Edits to a minibinder against a bacterial fibronectin type-III domain-containing protein

The binder covers the edge of a β-sheet, and the largely hydrophobic face beside it, on a bacterial fibronectin type-III domain-containing protein. All structures and binding effects described here are computed, with none measured.

Target sequence: MRVRVEDKCLAEVEIYGNGDTLGRYVKSEIVDTFSLAEGVWTIEIKAWDRGGNHTVEEINLKVEKLPAPLLISPANGDTFESIFNNVNVKFCWRGVEGAVGYEIQIDNTPDFSTPMVDTFIYSNSFIFQFPSKYRIYSWRVRGKDITGRWGKWSSVWGFVTTTIPSGYSTGTMKIRGDAYEN

Starting minibinder, 67 residues: DYLDIAEVILRNGPHQTTVEGLPGKARLIRRNKADPDAEPEVRDVPVNTEEEFPAVLREAFEELEAL

Backbone model:
């Protein structure tokens, strides 16, 4: 929550959340940012001028967890193969409004109790290089808000890496919005 | 860009490598969680182009898998 108050005659501003003091200011101009816990809030902003007159503004708001990100790629059930010993997989998801970054987890099981790869990233994509061997992976993403709280996890999507079948001599690269190679 | 990554944690059993992307390099911090009193091993690997960072991660993970 950001609050802006401007008045050259301003003597004091007090800001309350659900009856508790959030801030007190003795400035002619205030721009401040507040981290609120999840829940329902009644915010009162009380401003006094130098003549002892005051105004009260009331704001009602609800603070919720960030929603689950929508995954883009690899699509659930996608298969990746390469003529190289390794294949780059680019993980993409739709950005979540209010997120300052994302956690992506990649594991060889869908329970993620000890994920193989656990990454915090400020953008909405991540590249990891896998062996061109038959392996099944699962992945999921969540946003982090400005207060440092984790949002909801995405769906769990799976994908497969594999080698080129016996008898092939051609290079194959599966491109799902990314063309990285080593 | 790999500088958008705050950290990558790679795991195989009790073995863990934390990879930090830094300007021109990646810092790798290796721990064995079964031996918490051991000092972590720290090394820096040059990263001259963005495209090198996934290979640094792959090599770090292969080292963990060998343990």
């Amino acid at each position: 929550m950001r609050v802006r108050v401007e008045d050259k005659c301003l003597a004091e501003v007090e800001i309350y959340g659900n009856g508790d003091t959030l801030g007190r200011y003795v400035k002619s101009e205030i721009v401040d940012t507040f981290s609120l816990a999840e829940g329902v809030w009644t915010i009162e902003i009380k401003a006094w001028d130098r003549g002892g007159n005051h105004t009260v503004e009331e704001i009602n708001l609800k603070v919720e967890k960030l929603p689950a990100p929508l995954l883009i790629s690899p699509a659930n059930g996608d298969t990746f193969e390469s003529i190289f010993n390794n294949v780059n997989v680019k993980f993409c998801w739709r950005g979540v409004e209010g997120a300052v970054g994302y956690e992506i987890q990649i594991d060889n099981t869908p329970d993620f109790s000890t994920p193989m790869v656990d990454t915090f990233i400020y953008s909405n994509s991540f590249i990891f290089q896998f062996p061109s061997k038959y392996r099944i992976y699962s992945w999921r993403v969540r946003g982090k808000d400005i207060t440092g709280r984790w949002g909801k996890w995405s769906s769990v999507w799976g994908f497969v890496t594999t080698t080129i079948p016996s008898g092939y001599s051609t290079g194959t690269m599966k491109i799902r919005g990314d063309a990285y190679e080593n | 860009d790999y500088l958008d990554i705050a950290e990558v944690i790679l795991r195989n059993g009790p073995h863990q490598t934390t990879v930090e992307g830094l300007p021109g390099k990646a810092r790798l911090i290796r721990r064995n969680k079964a031996d918490p009193d051991a000092e972590p091993e720290v090394r820096d690997v040059p990263v001259n182009t963005e495209e090198e960072f996934p290979a640094v991660l792959r090599e770090a993970f292969e080292e963990l898998e060998a343990l």

The binder's first strand pairs with the target's edge through backbone hydrogen bonds to M116, D118 and F120. The binder's preceding loop meets target Y122 and S123, and its helix lies across target F126 to Q129. Below, residues numbered up to 67 are the binder's and higher numbers are the target's. Each mutant is built on and compared with the incumbent, the best design so far, and its edits are kept only if it becomes the new incumbent.

Mutant 1. Y2F and D4W alter the loop, where Y2 has no steady target contact and D4 rests against S123 while sharing a backbone hydrogen bond with Y122. The mutant is far less likely to bind, by the model. No reliable binding arrangement emerges. Tryptophan may be too bulky to replace a small polar residue here, but the two edits cannot be separated.

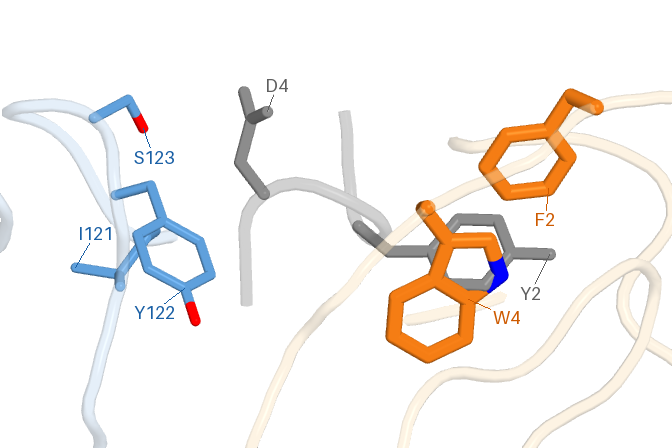
D4W and Y2F overlaid on the earlier design's pose near target I121, Y122 and S123, with old side chains gray, new ones orange and target residues blue. The close-ups each come from a single predicted structure, whose polar contacts are dashed; only those that persist from model to model count as bonds in the text.

Mutant 2. I5V shortens a loop residue that touches target I121 and F126. Predicted affinity is higher, and this mutant becomes the incumbent. V5 keeps both partners, so the contacts do not explain the gain. Valine remains hydrophobic and β-branched, and may simply fit the space more comfortably.

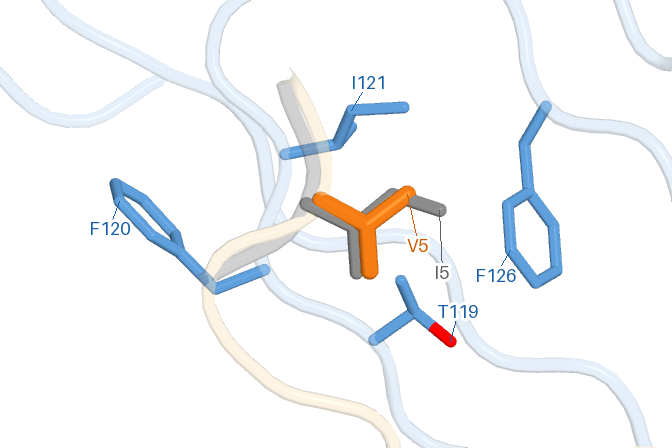
I5V beside target T119, F120, I121 and F126.

Mutant 3. Y2R replaces the unengaged tyrosine, and D4A trims the aspartate that meets Y122 and S123. Together they are expected to hurt. R2 now reaches Y122, while A4 touches I121 and keeps the backbone bond to Y122. Farther along, binder R11 trades its salt bridge with D118 for contact with T114. Losing the aspartate may outweigh the new contacts, although neither edit is isolated.

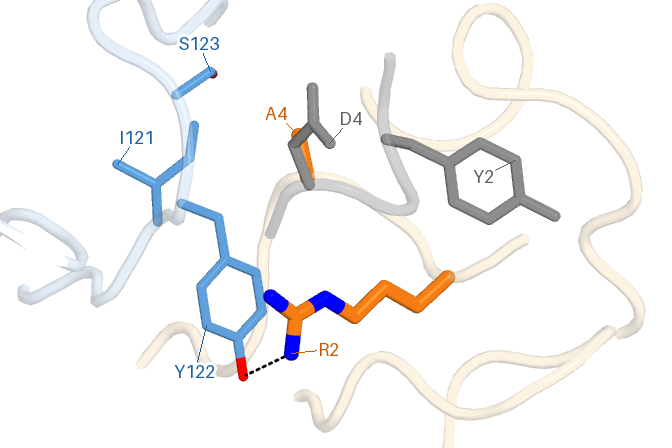
D4A and Y2R near target I121, Y122 and S123.

Mutant 4. D4A, again at the contact with Y122 and S123, is paired with V8T, at a strand residue lying against T119 and F126. The pair is predicted to be severely damaging, and the binder cannot be placed with confidence. Threonine resembles valine in shape but brings a hydroxyl toward a largely nonpolar surface, which may compound the loss of the aspartate.

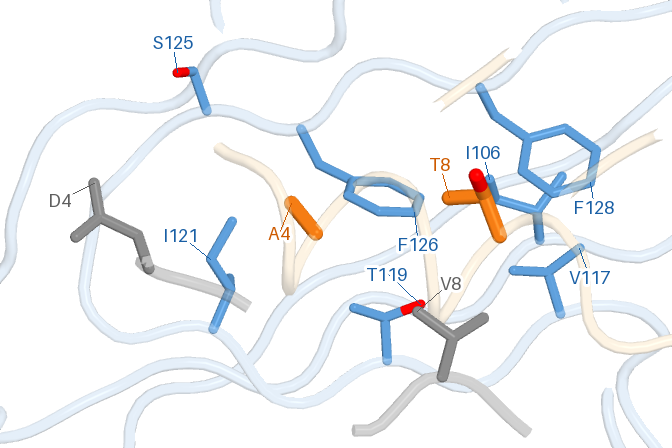
V8T and D4A overlaid on the earlier design's pose, with target V117, T119, I121, F126 and F128.

Mutant 5. D4M alone changes the residue that bonds to the Y122 backbone and touches S123. Predicted affinity is much lower. There is no dependable complex to inspect, but this single edit shows that position 4 is sensitive in its own right. Methionine has the same backbone groups, so the short, polar side chain of aspartate probably matters.

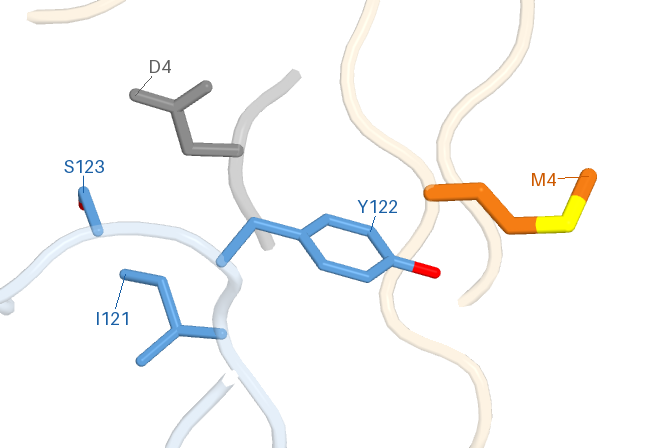
D4M overlaid on the earlier design's pose beside target I121, Y122 and S123.

Mutant 6. Y2R, at the tyrosine with no steady partner, is combined with P54Y, at a helix proline that touches I127. The mutant outperforms the incumbent in silico and replaces it, carrying both edits forward with I5V. R2 lies against Y122, and Y54 spans F126 and I127. Binder D4 now hydrogen-bonds to both the backbone and side chain of S123, V8 loses F126, and R11 exchanges its D118 salt bridge for contact with T114. Wider coverage by both loop and helix may explain the gain, though the share of each edit is unknown.

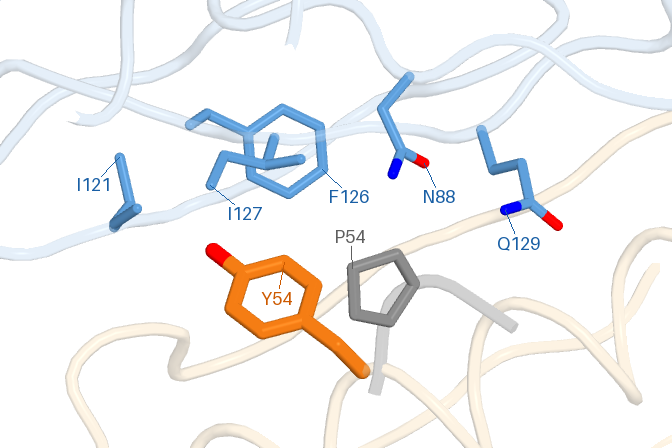
P54Y with target N88, I121, F126, I127 and Q129.

Mutant 7. D4H replaces the aspartate that now touches I121 and bonds to Y122 and S123, while Y54E replaces the ring over F126 and I127. The model rates binding as much less likely. H4 retains hydrogen bonds to Y122 and the S123 side chain but lacks the one to the S123 backbone. E54 touches only I127. Altered loop bonding or a carboxylate beside hydrophobic residues could be responsible, and contacts gained elsewhere do not compensate.

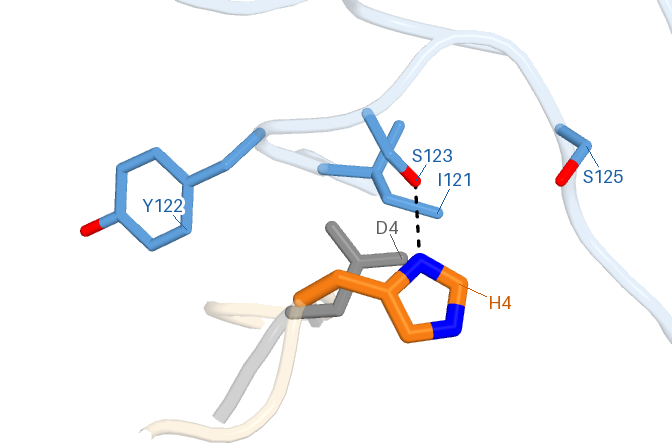
D4H near target I121, Y122, S123 and S125.

Mutant 8. R11M changes a strand residue that touches T114, hydrogen-bonds to the P115 backbone and pairs backbone to backbone with M116. The edit is expected to hurt. M11 keeps only the M116 bond. Methionine's side chain cannot donate a hydrogen bond, so this end of the strand probably loses an anchor.

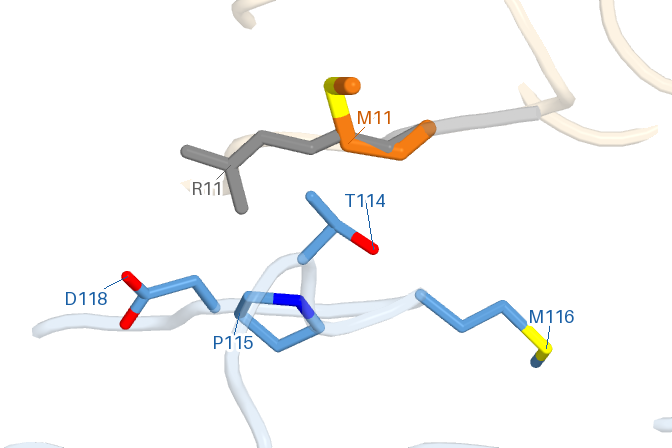
R11M with target T114, P115, M116 and D118.

Mutant 9. Y54R exchanges the tyrosine on F126 and I127 for arginine. The change is predicted to be tolerated, with no clear gain, so Y54 stays. R54 holds I127 alone, and binder L57 also loses F126, but R58 gains a hydrogen bond to Q129 and F61 reaches P131. These shifts may offset one another, and an aromatic ring at 54 appears dispensable.

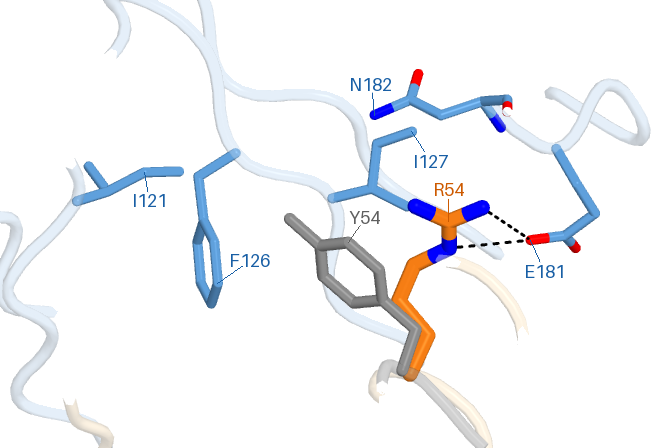
Y54R with target I121, F126, I127, E181 and N182.

Mutant 10. I9H alters the strand residue whose backbone pairs with D118, and Y54L alters the tyrosine on F126 and I127. This mutant underperforms badly in silico. H9 keeps the backbone bond, L54 touches only I127, and binder R11 loses its hydrogen bond to P115. Arginine at 54 also gives up F126 without evident cost, so that loss is an unlikely explanation by itself. Histidine may disturb the strand near R11, but the blame cannot be assigned to one edit.

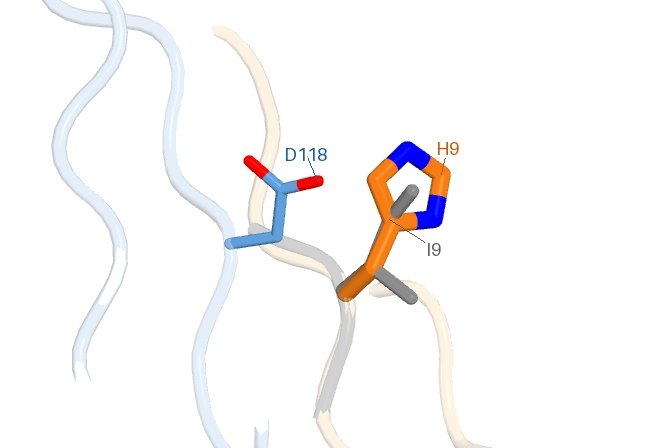
I9H beside target D118.

Mutant 11. L57T shortens a helix residue seated on F126 and F128. Predicted affinity is lower. T57 only grazes F128, and binder Y54 loses I127. A small polar side chain probably cannot cover the two phenyl rings as leucine does.

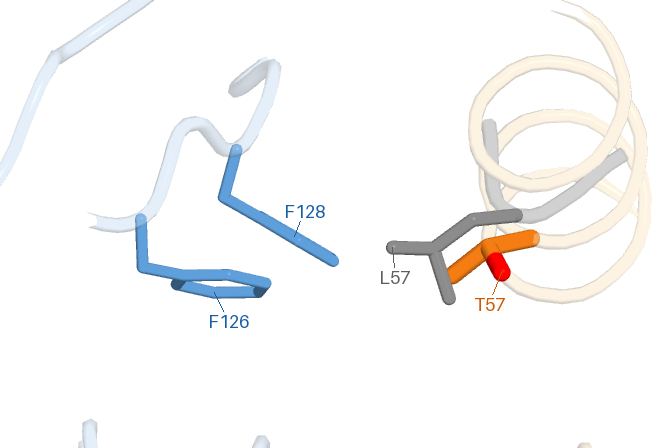
L57T with target F126 and F128.

Mutant 12. E7K and I9V change strand residues whose backbones pair with F120 and D118, respectively. Predicted affinity is about the same, and the incumbent stands. Both backbone bonds persist. These positions seem to work mainly through the main chain, which would explain why a charge reversal and a smaller strand-favoring residue are accepted together.

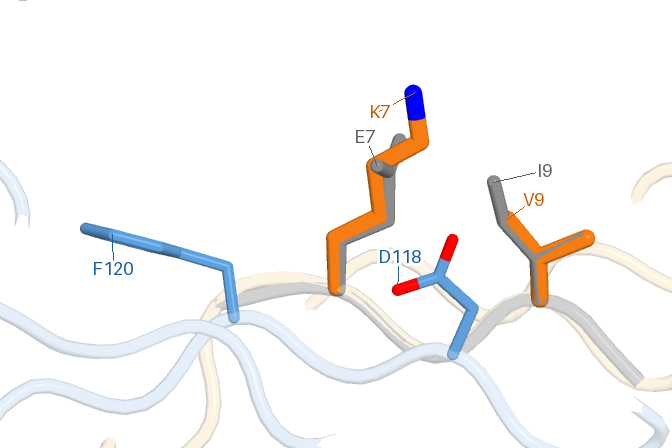
E7K and I9V beside target D118 and F120.

Mutant 13. R2I replaces the loop arginine lying against Y122. The edit is expected to hurt greatly. I2 finds no steady partner, and binder D4 loses its hydrogen bond to the S123 backbone, although V8 and R58 gain contacts. Arginine's length and flat guanidinium group suit a tyrosine ring, and that contact may also help hold the loop in place.

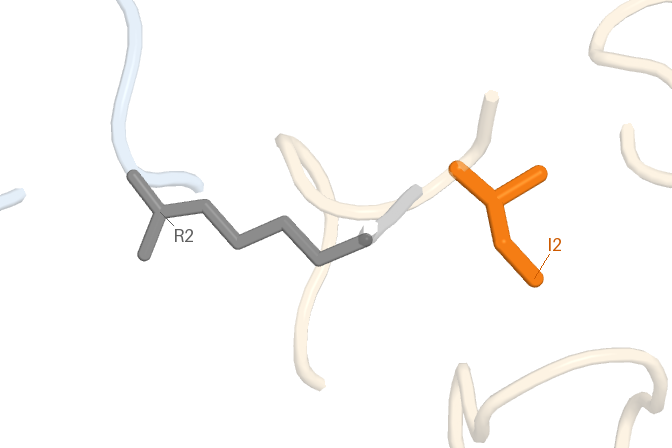
R2I, with the earlier binder overlaid on the new pose and no target residue near enough to draw.

Mutant 14. V8K puts lysine in place of the strand valine touching T119. By the model, the mutant is far less likely to bind, and it yields no trustworthy complex. A long, charged side chain probably fits poorly where the strand meets the hydrophobic face. Mutant 4 is consistent with this reading, though it also changes D4.

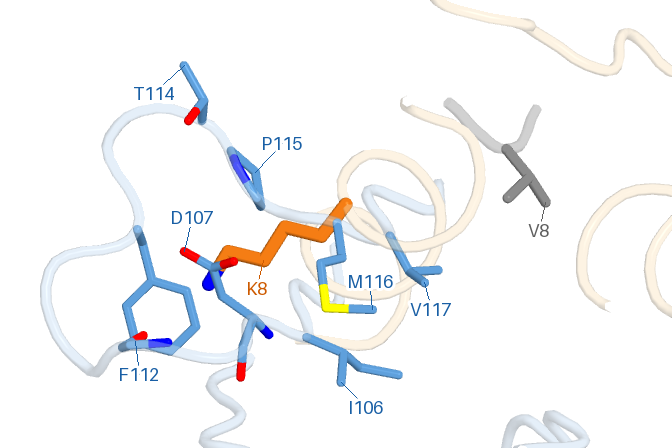
V8K overlaid on the earlier design's pose, with target residues including I106, F112, M116 and V117.

Mutant 15. E62H alters a helix residue that only brushes N86 and Q129. It is predicted to be neutral and is not kept. H62 makes the same glancing contacts, as suits a position on the rim. Binder E65 loses its salt bridge with R135, which suggests that this bridge contributes little.

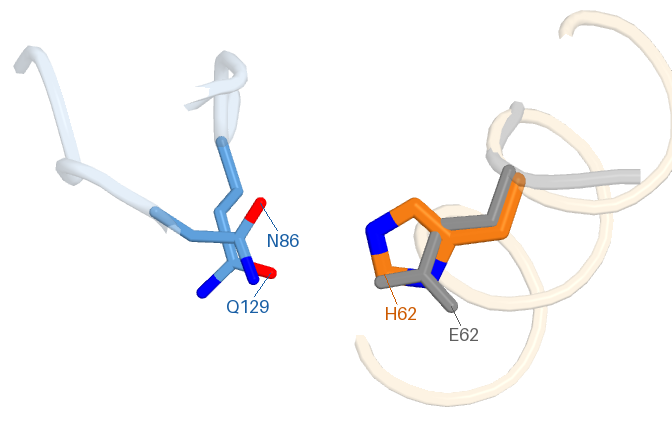
E62H near target N86 and Q129.

Mutant 16. L10I changes the strand leucine on V117 and F128, and R58E reverses the charge of the helix residue against Q129. The mutant performs about as well as the incumbent in silico and does not replace it. Both new residues keep those partners, while binder D4 and V8 gain packing and R11 loses T114. Similar hydrophobic bulk probably suffices at 10, and a positive charge seems unnecessary at 58.

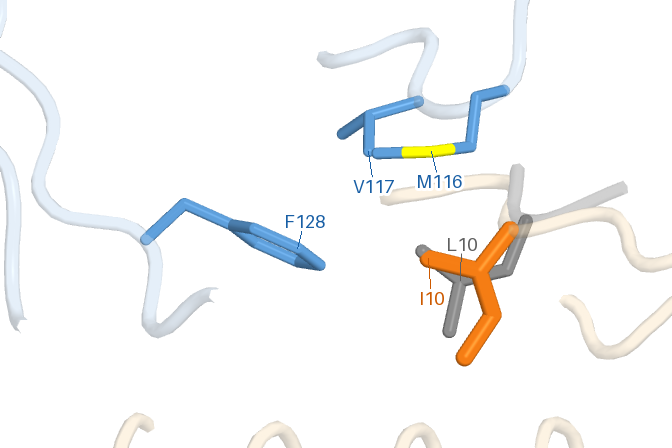
L10I with target M116, V117 and F128.

The best design overall is mutant 6, which carries Y2R, I5V and P54Y. Its interface is modelled with confidence, and its predicted affinity is much higher than that of the starting design.

Final sequence: DRLDVAEVILRNGPHQTTVEGLPGKARLIRRNKADPDAEPEVRDVPVNTEEEFYAVLREAFEELEAL

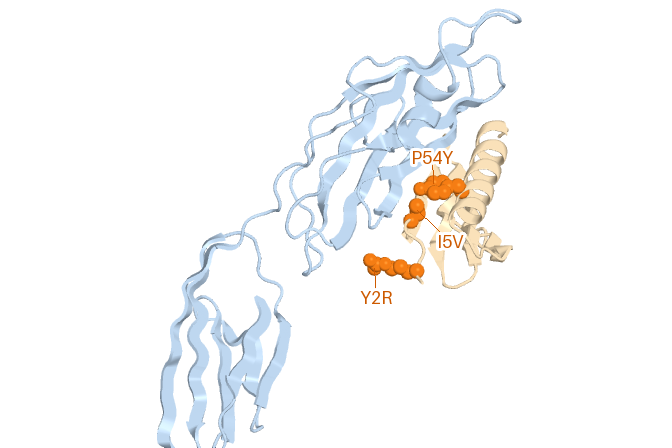
The whole final complex, with the target pale blue, the binder pale orange and the side chains from Y2R, I5V and P54Y as orange spheres.

The predictions favor a binder that extends the target's sheet along M116, D118 and F120 and is secured at both ends of that strand. In the binder's loop, they favor arginine at 2 against Y122, aspartate at 4 bonding to S123, and valine over isoleucine at 5 against I121 and F126. At the other end, they favor arginine at 11 reaching the P115 backbone.

Across the hydrophobic face, the model prefers a small nonpolar residue at binder position 8 and leucine at 57, and accepts leucine or isoleucine at 10 and tyrosine or arginine at 54. Binder A6 and F61 also cover the target but are untested. Positions 7, 58 and 62 appear more permissive, and 9 accepts isoleucine or valine.

The predictions argue against replacing D4, putting aliphatic residues in place of R2 or R11, and introducing polar or charged side chains at 8 or 57. Histidine at 9 and glutamate or leucine at 54 also warrant caution, although that evidence comes only from paired edits.